# Side-chain substitutions in a minibinder against a putative bacterial dehydratase

The target is a putative (3R)-hydroxymyristoyl-acyl-carrier-protein dehydratase from Pseudomonadota.

Target sequence: MPLDRDWIAQRIPHAGAMCLLDRVLTWDAGRLRCVAVSHLSPGNPLRAGGRLSVVCGIEYAAQATAVHGALRSAGEGEAPRSGFLVSVRDVEFHVRRLDTLDGDLVVEVECLTGDGNDALYRFRLLAADGRELLTGRLAVRLDAEAGEGGVKP

Starting binder sequence: MQEFKYDDKDGTVKVILDKKKNRLDVEVKSKGDLASIRIFEKDGKNYLRIYFKKTKKVLVIELKN

A model of the two together, with the target as the first chain:
């Protein structure tokens, strides 16, 4: 089964145009690599003044960690647990905008540590040619009650 | 450089966006059960939205990028 946009949209709380990712390329217990094309869309809901700021790439990375968490839970035979983004650290950006890229956006996340309730990820957003655009770390808090991960505040 | 600090009974928030050093940090510590961080657009600007689940408190900070 391809892990495409429809599959992703069913596993993360982001609906419609807010589902920023297009498909999963590879994944294992420690990492996920996926692709987005929504940075090229004029209808991207994160565009401000017609531009998609590089800092919006954090939302891309957060969605990738949610996808990775869903895949890990299924592979371990465990009930899915919802995650909340609780910190963003050491972010470095090397471009100002994502909407000016030529081609696909590659999103990589790697789980660095995790215990029962917390996970720390490293993330990278790359251009199609492998150039780093945005890097950093995310901390995600996992909640035992699956329904809370889909709560919109 | 943009810096925002918030500290009260719901928790603490620290946001640093340094456009000259091309760095961003956002840290949230909830004194309740859960908090979350989102980025969204409104009226041509990007914002950071922080939600404290227990108290339903919402903080909105403009990201001047």
């Amino acid at each position: 089964m391809p892990l495409d946009r429809d599959w992703i949209a069913q596993r993360i709380p982001h609906a419609g145009a807010m589902c920023l990712l297009d498909r999963v390329l590879t994944w294992d217990a420690g990492r996920l690599r996926c692709v987005a094309v929504s940075h090229l869309s004029p209808g991207n809901p994160l565009r401000a003044g017609g531009r998609l700021s590089v800092v919006c790439g954090i939302e891309y990375a957060a969605q990738a960690t949610a996808v990775h968490g869903a895949l890990r839970s299924a592979g371990e035979g465990e009930a899915p647990r919802s995650g909340f983004l609780v910190s963003v650290r050491d972010v470095e950006f090397h471009v100002r905008r994502l909407d000016t890229l030529d081609g696909d956006l590659v999103v990589e996340v790697e789980c660095l540590t995790g215990d029962g309730n917390d996970a720390l990820y490293r993330f990278r957003l790359l251009a199609a040619d492998g150039r780093e655009l945005l890097t950093g770390r995310l901390a995600v808090r996992l909640d035992a009650e699956a329904g809370e991960g889909g709560v919109k505040p | 450089m943009q810096e925002f600090k918030y500290d009260d009974k719901d928790g603490t928030v620290k946001v640093i966006l340094d456009k000259k050093k091309n760095r961003l940090d956002v840290e949230v510590k909830s004194k309740g059960d859960l908090a979350s961080i989102r980025i969204f657009e409104k009226d041509g600007k990007n914002y950071l939205r922080i939600y404290f689940k227990k108290t339903k408190k919402v903080l909105v900070i403009e990201l001047k990028n």

Every structure and every effect on binding described here is predicted by computation, not measured.

1. The starting binder is the first template, the design against which a candidate is judged. This candidate carries V28W and I37S. Binder V28 makes a backbone hydrogen bond with target V86, while I37 makes one with target L85 and lies against L85, V86 and S87. The candidate is predicted to bind worse. W28 now covers those target residues, and S37 keeps its hydrogen bonding to L85 but loses the packing. The added tryptophan may be a poor replacement for the lost isoleucine surface.

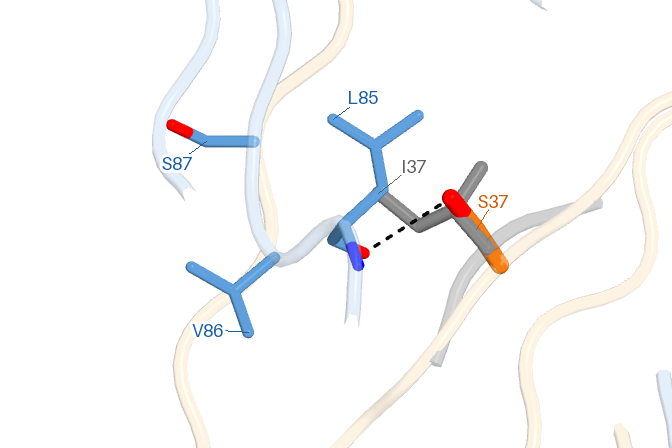
Binder I37S beside target L85, V86 and S87, with the old side chain in gray, the new one in orange and target residues in blue. Only one of the repeated predictions is pictured each time, with dashes for its possible hydrogen bonds; the text follows the consensus of the predictions, so the two can differ.

2. E27D, A35V and N46F are made together. Binder E27 grazes target V86, S87 and R89, A35 grazes target F84 to V86, and N46 hydrogen-bonds to the backbone of target L46. The result is a large predicted loss, and the complex cannot be modelled reliably. Phenylalanine has no polar group to make the asparagine's hydrogen bond, which may contribute.

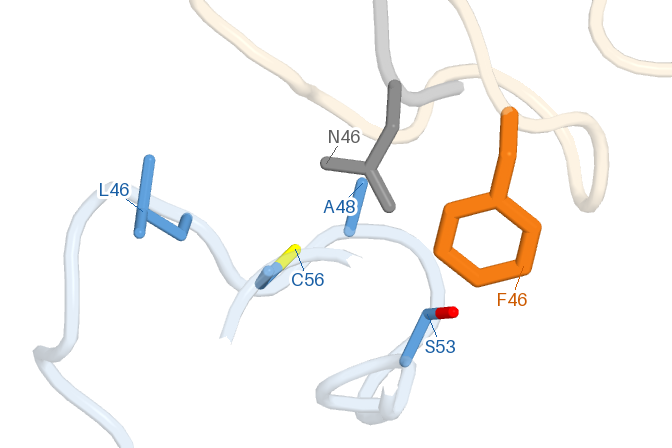
Binder N46F with target L46, A48, S53 and C56.

3. The next candidate combines D33Y and E41D. Binder D33, in a loop, only brushes target R141, whereas E41 rests against target L46 and A48. Binding is predicted to be worse, with no dependable placement of the binder. Aspartate holds its charge closer to the backbone than glutamate does, perhaps awkwardly beside these nonpolar residues, but the tyrosine could equally be responsible.

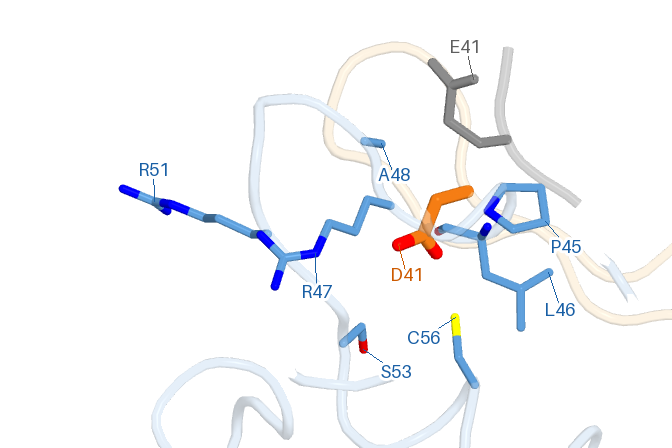
Binder E41D beside the target loop from P45 to A48, with R51, S53 and C56.

4. L63G and N65Y alter the binder's C-terminal tail, where L63 lightly touches target V55 and N65 hydrogen-bonds to target S53. A large predicted loss follows, and the binding geometry becomes uncertain. Glycine removes a hydrophobic side chain and loosens the backbone, while tyrosine puts a bulky ring in place of a small amide. Either could unsettle the tail.

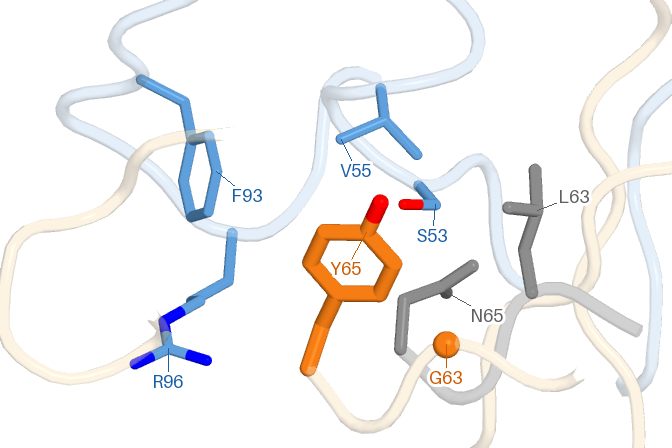
Binder N65Y and L63G with target S53, V55, F93 and R96.

5. L17I is paired with K45Y. Binder L17, on the second strand, leans on target F93, and K45 has only a glancing contact with target A48. This candidate is predicted to bind worse. Y45 stays as peripheral as the lysine, but I17 has no persistent target contact, and binder L24 shifts its packing from target V91 to F93. Isoleucine branches close to the backbone and may lack the reach needed at position 17.

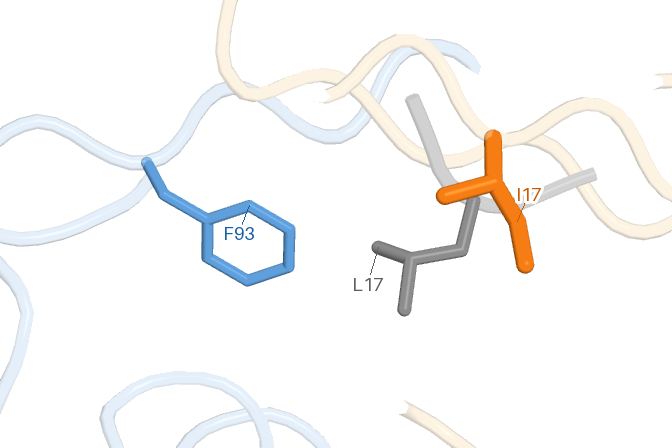
Binder L17I next to target F93.

6. Here the substitutions are L24I and G44P. Binder L24, on the third strand, pairs its backbone with target V91 and sets its side chain against target I58 and V91. G44 sits in a loop that skims target A48 and G49. The predicted loss is large, and no reliable complex emerges. Moving the branch point may spoil the fit at position 24, although proline could also distort a turn that relies on glycine's flexibility.

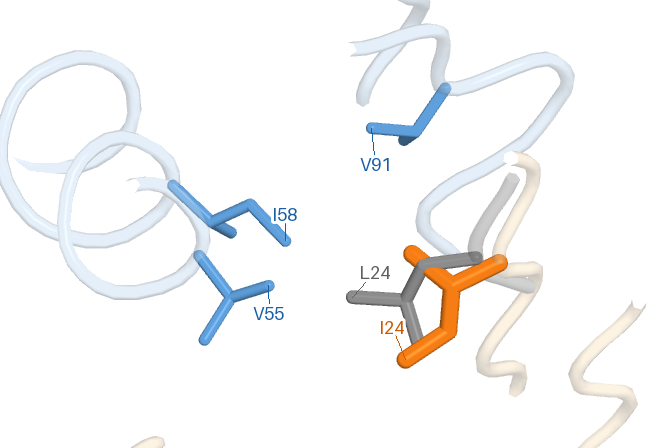
Binder L24I with target V55, I58 and V91.

7. L24Q and L34Y replace the leucine beside target I58 and V91 and another that lies against target F84, R141 and D143. The candidate is predicted to bind much worse, and its position on the target is unresolved. Glutamine brings a polar amide to a hydrophobic patch, a plausible cost, and tyrosine may be too large for position 34.

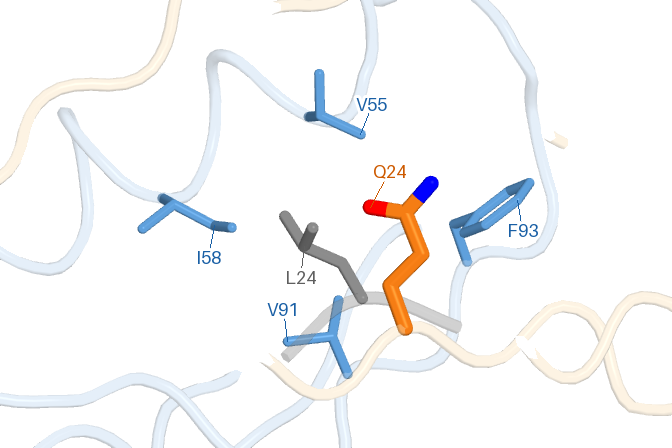
Binder L24Q with target V55, I58, V91 and F93.

8. This candidate carries R23L, V28S and I37M. Binder R23 forms salt bridges with target D90 and E92, V28 pairs with the backbone of target V86, and I37 lies along target L85 to S87. The outcome is a large predicted loss, without a trustworthy model of the complex. The salt bridges are no longer possible, and two β-branched residues, which favor strand structure, are gone. Both effects could weaken the pairing with the target.

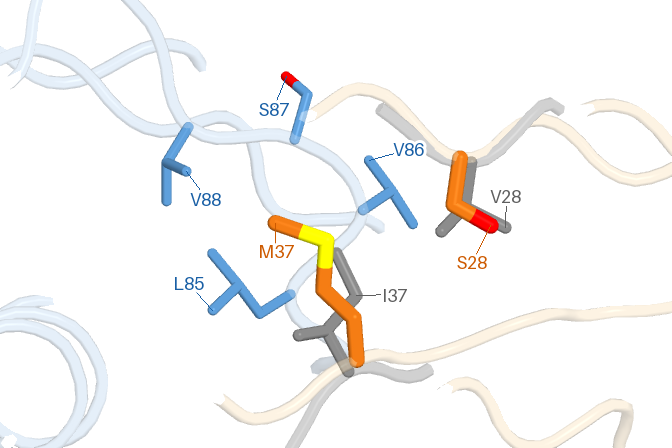
Binder I37M and V28S along target L85, V86, S87 and V88.

9. L34K is combined with N46T. Binder L34 contacts target F84, R141 and D143, and N46 bonds to the backbone of target L46. The pair gives a predicted loss and leaves the binder's placement in doubt. Lysine might be attracted to target D143, but it also brings positive charge near R141. Threonine may be too short to preserve the hydrogen bond.

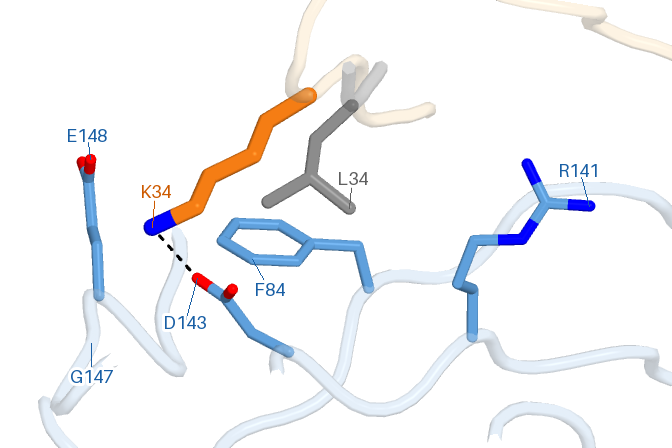
Binder L34K with target F84, R141, D143, G147 and E148.

10. L24S and E27L both fall on the binder's third strand. L24 meets target I58 and V91, and E27 lies at the edge of contact with target V86, S87 and R89. Predicted binding is much worse, and no arrangement can be assigned with confidence. Serine probably leaves the hydrophobic patch poorly covered, while leucine removes a negative charge near target R89.

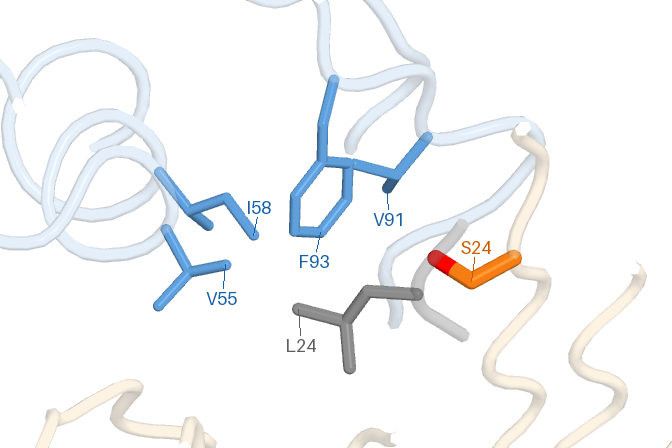
Binder L24S with target V55, I58, V91 and F93.

11. K19A and N22G each shorten a side chain. Binder K19, in a loop, just reaches target R96, and N22 both touches target F93 and hydrogen-bonds with its backbone. The candidate is predicted to bind much better and becomes the template. G22 keeps the backbone bond, and A19 lightly contacts target F93 and R96. Removing lysine may relieve repulsion from R96, and glycine may let the strand begin with less strain. The two contributions cannot be separated.

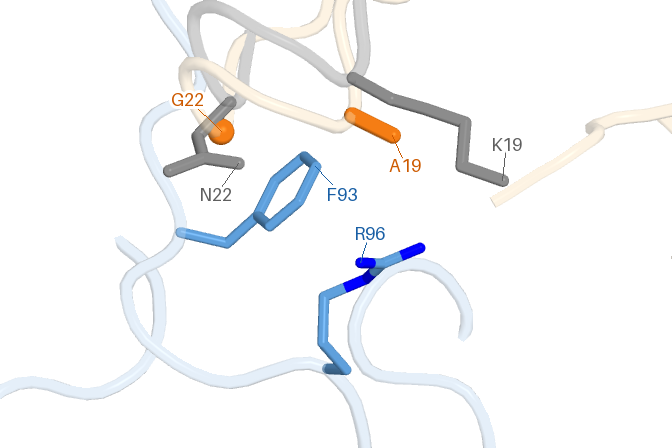
Binder N22G and K19A beside target F93 and R96.

12. S36N and N65Q are tried on the new template. Binder S36 rests against target F84. N65 here hydrogen-bonds to target S53 and R96 and touches V55. The result is a predicted gain, and both substitutions are carried forward. N36 stays against F84 and adds hydrogen bonds to the backbone of target L85 and G150. Q65 retains S53 and V55, though not the R96 bond. Elsewhere, binder V26 now meets target V88, and binder K53 meets target F84. The longer reach of the amide at position 36 is a plausible, but unisolated, source of the gain.

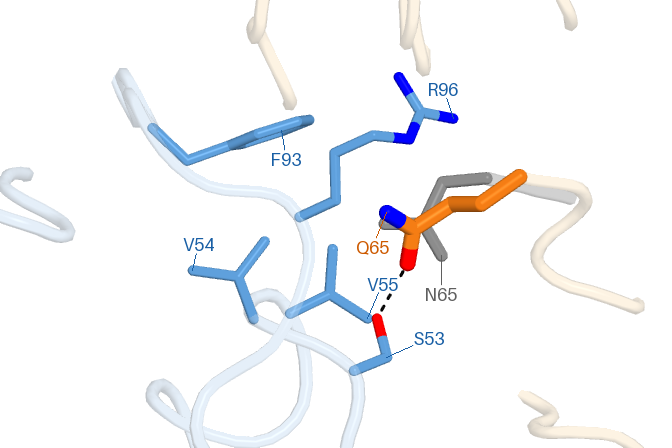
Binder N65Q with target S53, V54, V55, F93 and R96.

13. The following candidate has I37L and K45I. Binder I37 pairs with the backbone of target L85 and now spans L85 to V88, while K45 grazes target A48. Predicted binding is essentially unchanged, so the template is kept. L37 preserves the backbone bond and the packing from L85 to S87, and I45 remains marginal. Binder positions 26 and 37 both lose their packing against target V88, while binder E41 gains target R47. A branched hydrophobic residue of similar size appears acceptable at position 37.

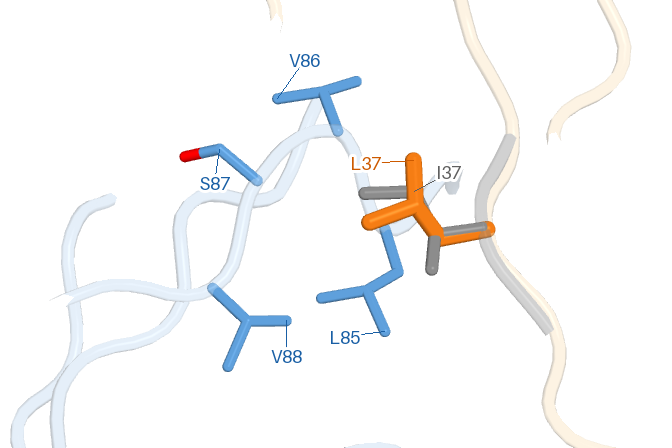
Binder I37L along target L85, V86, S87 and V88.

14. L24W is made with N36I. In this template, binder L24 contacts and pairs with target V91, and N36 touches target F84 while bonding to the backbone of L85 and G150. There is a large predicted loss. W24 keeps the pairing and also reaches target V55 and I58, but I36 retains only the F84 contact. Binder D25 loses a salt bridge with target R89, V26 loses its packing against target V88, and R38 loses target V151. Despite touching more of the target, tryptophan may push the strand out of position, and isoleucine cannot supply the amide's hydrogen bonds.

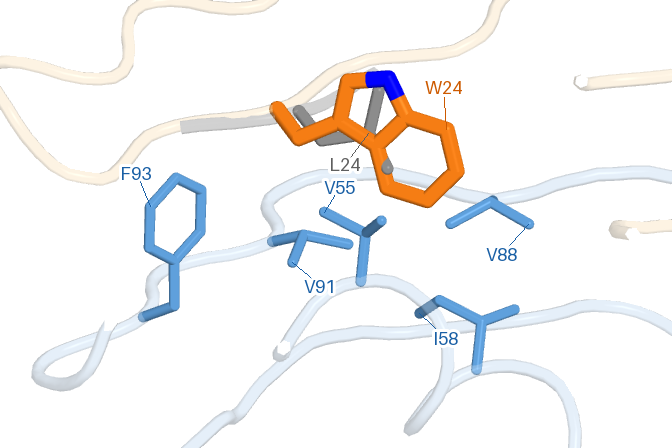
Binder L24W with target V55, I58, V88, V91 and F93.

15. L17F, E41A and N46H are introduced together. Binder L17 touches target F93, E41 lies against target L46 and A48, and N46 bonds to the backbone of target L46. The candidate is predicted to bind better and takes over as the template. F17 reaches target V55 as well as F93, and A41 keeps the glutamate's contacts without its charge. H46 preserves the hydrogen bond while fitting against target A48, S53 and C56. Binder I39 gains target C56 and L63 settles against target V55, although R38 loses target V151. The two rings probably fill space better, with histidine still offering the polar group that phenylalanine lacked in candidate 2. No single substitution can be credited.

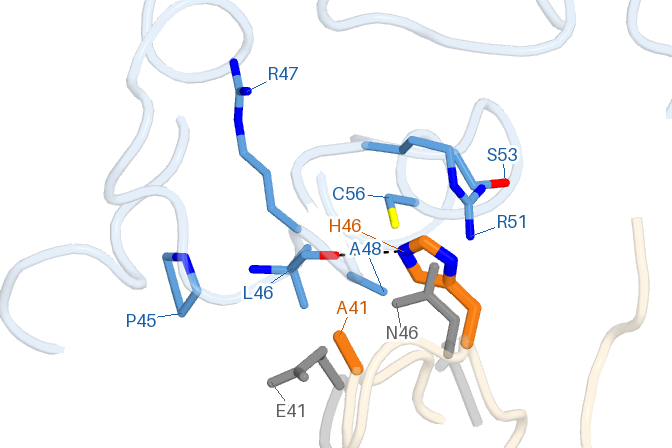
Binder N46H and E41A beside target P45 to A48, R51, S53 and C56.

16. G22I and D25P change the third strand. Binder G22 pairs with the backbone of target F93. D25 forms a salt bridge with target R89 and a hydrogen bond to the backbone of D90, despite lying near that residue's like charge. The candidate is predicted to bind much worse, and no credible complex is obtained. Proline removes the salt-bridging group and disrupts regular strand geometry, while isoleucine may not tolerate the conformation that glycine adopts.

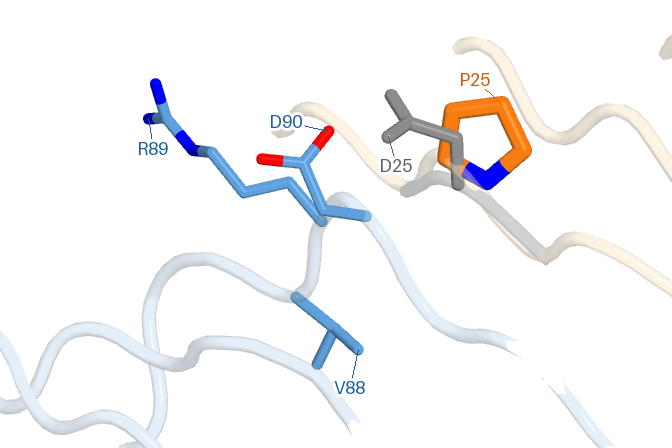
Binder D25P with target V88, R89 and D90.

The best design overall is candidate 15, which carries L17F, K19A, N22G, S36N, E41A, N46H and N65Q. It is predicted to bind much better than the starting binder, and its interface is modelled with confidence.

Final binder sequence: MQEFKYDDKDGTVKVIFDAKKGRLDVEVKSKGDLANIRIFAKDGKHYLRIYFKKTKKVLVIELKQ

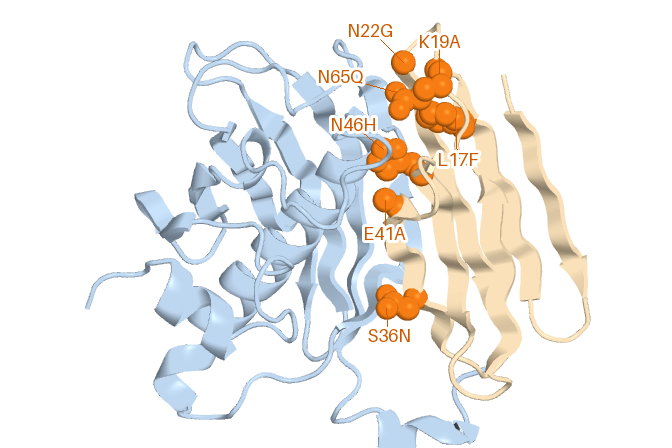
The final complex, with the target in pale blue, the binder in pale orange and the side chains that differ from the start as orange spheres.

The predictions favor a binder that pairs its strands with the target segment from L85 to F93. Binder positions 22, 24, 26 and 37 make backbone hydrogen bonds with target F93, V91, V88 and L85, respectively. Because every candidate changes several residues, the side-chain preferences are inferences. They point to glycine at 22, leucine at 24, valine at 26 and isoleucine or leucine at 37, with alanine in the loop at 19.

Around this core, the models favor phenylalanine at binder position 17 against target V55 and F93, isoleucine at 39 against target C56 and I58, and leucine at 34 and 63 against target F84 and V55, respectively. Alanine at 41 and histidine at 46 suit the target loop containing L46 and A48. Amides at 36 and 65 provide hydrogen bonds to target L85 and S53. Salt bridges join binder D25 and E27 to target R89, binder R38 to target E59, and binder K53 to target D143.

The predictions argue against replacing binder L24, since candidates with isoleucine, glutamine, serine or tryptophan there all show large predicted losses. They also disfavor proline in the pairing strand, serine or methionine at 37, and purely nonpolar side chains at 36 and 46, where hydrogen bonds reach the target backbone. Added bulk appears most useful where it extends a contact while preserving those bonds.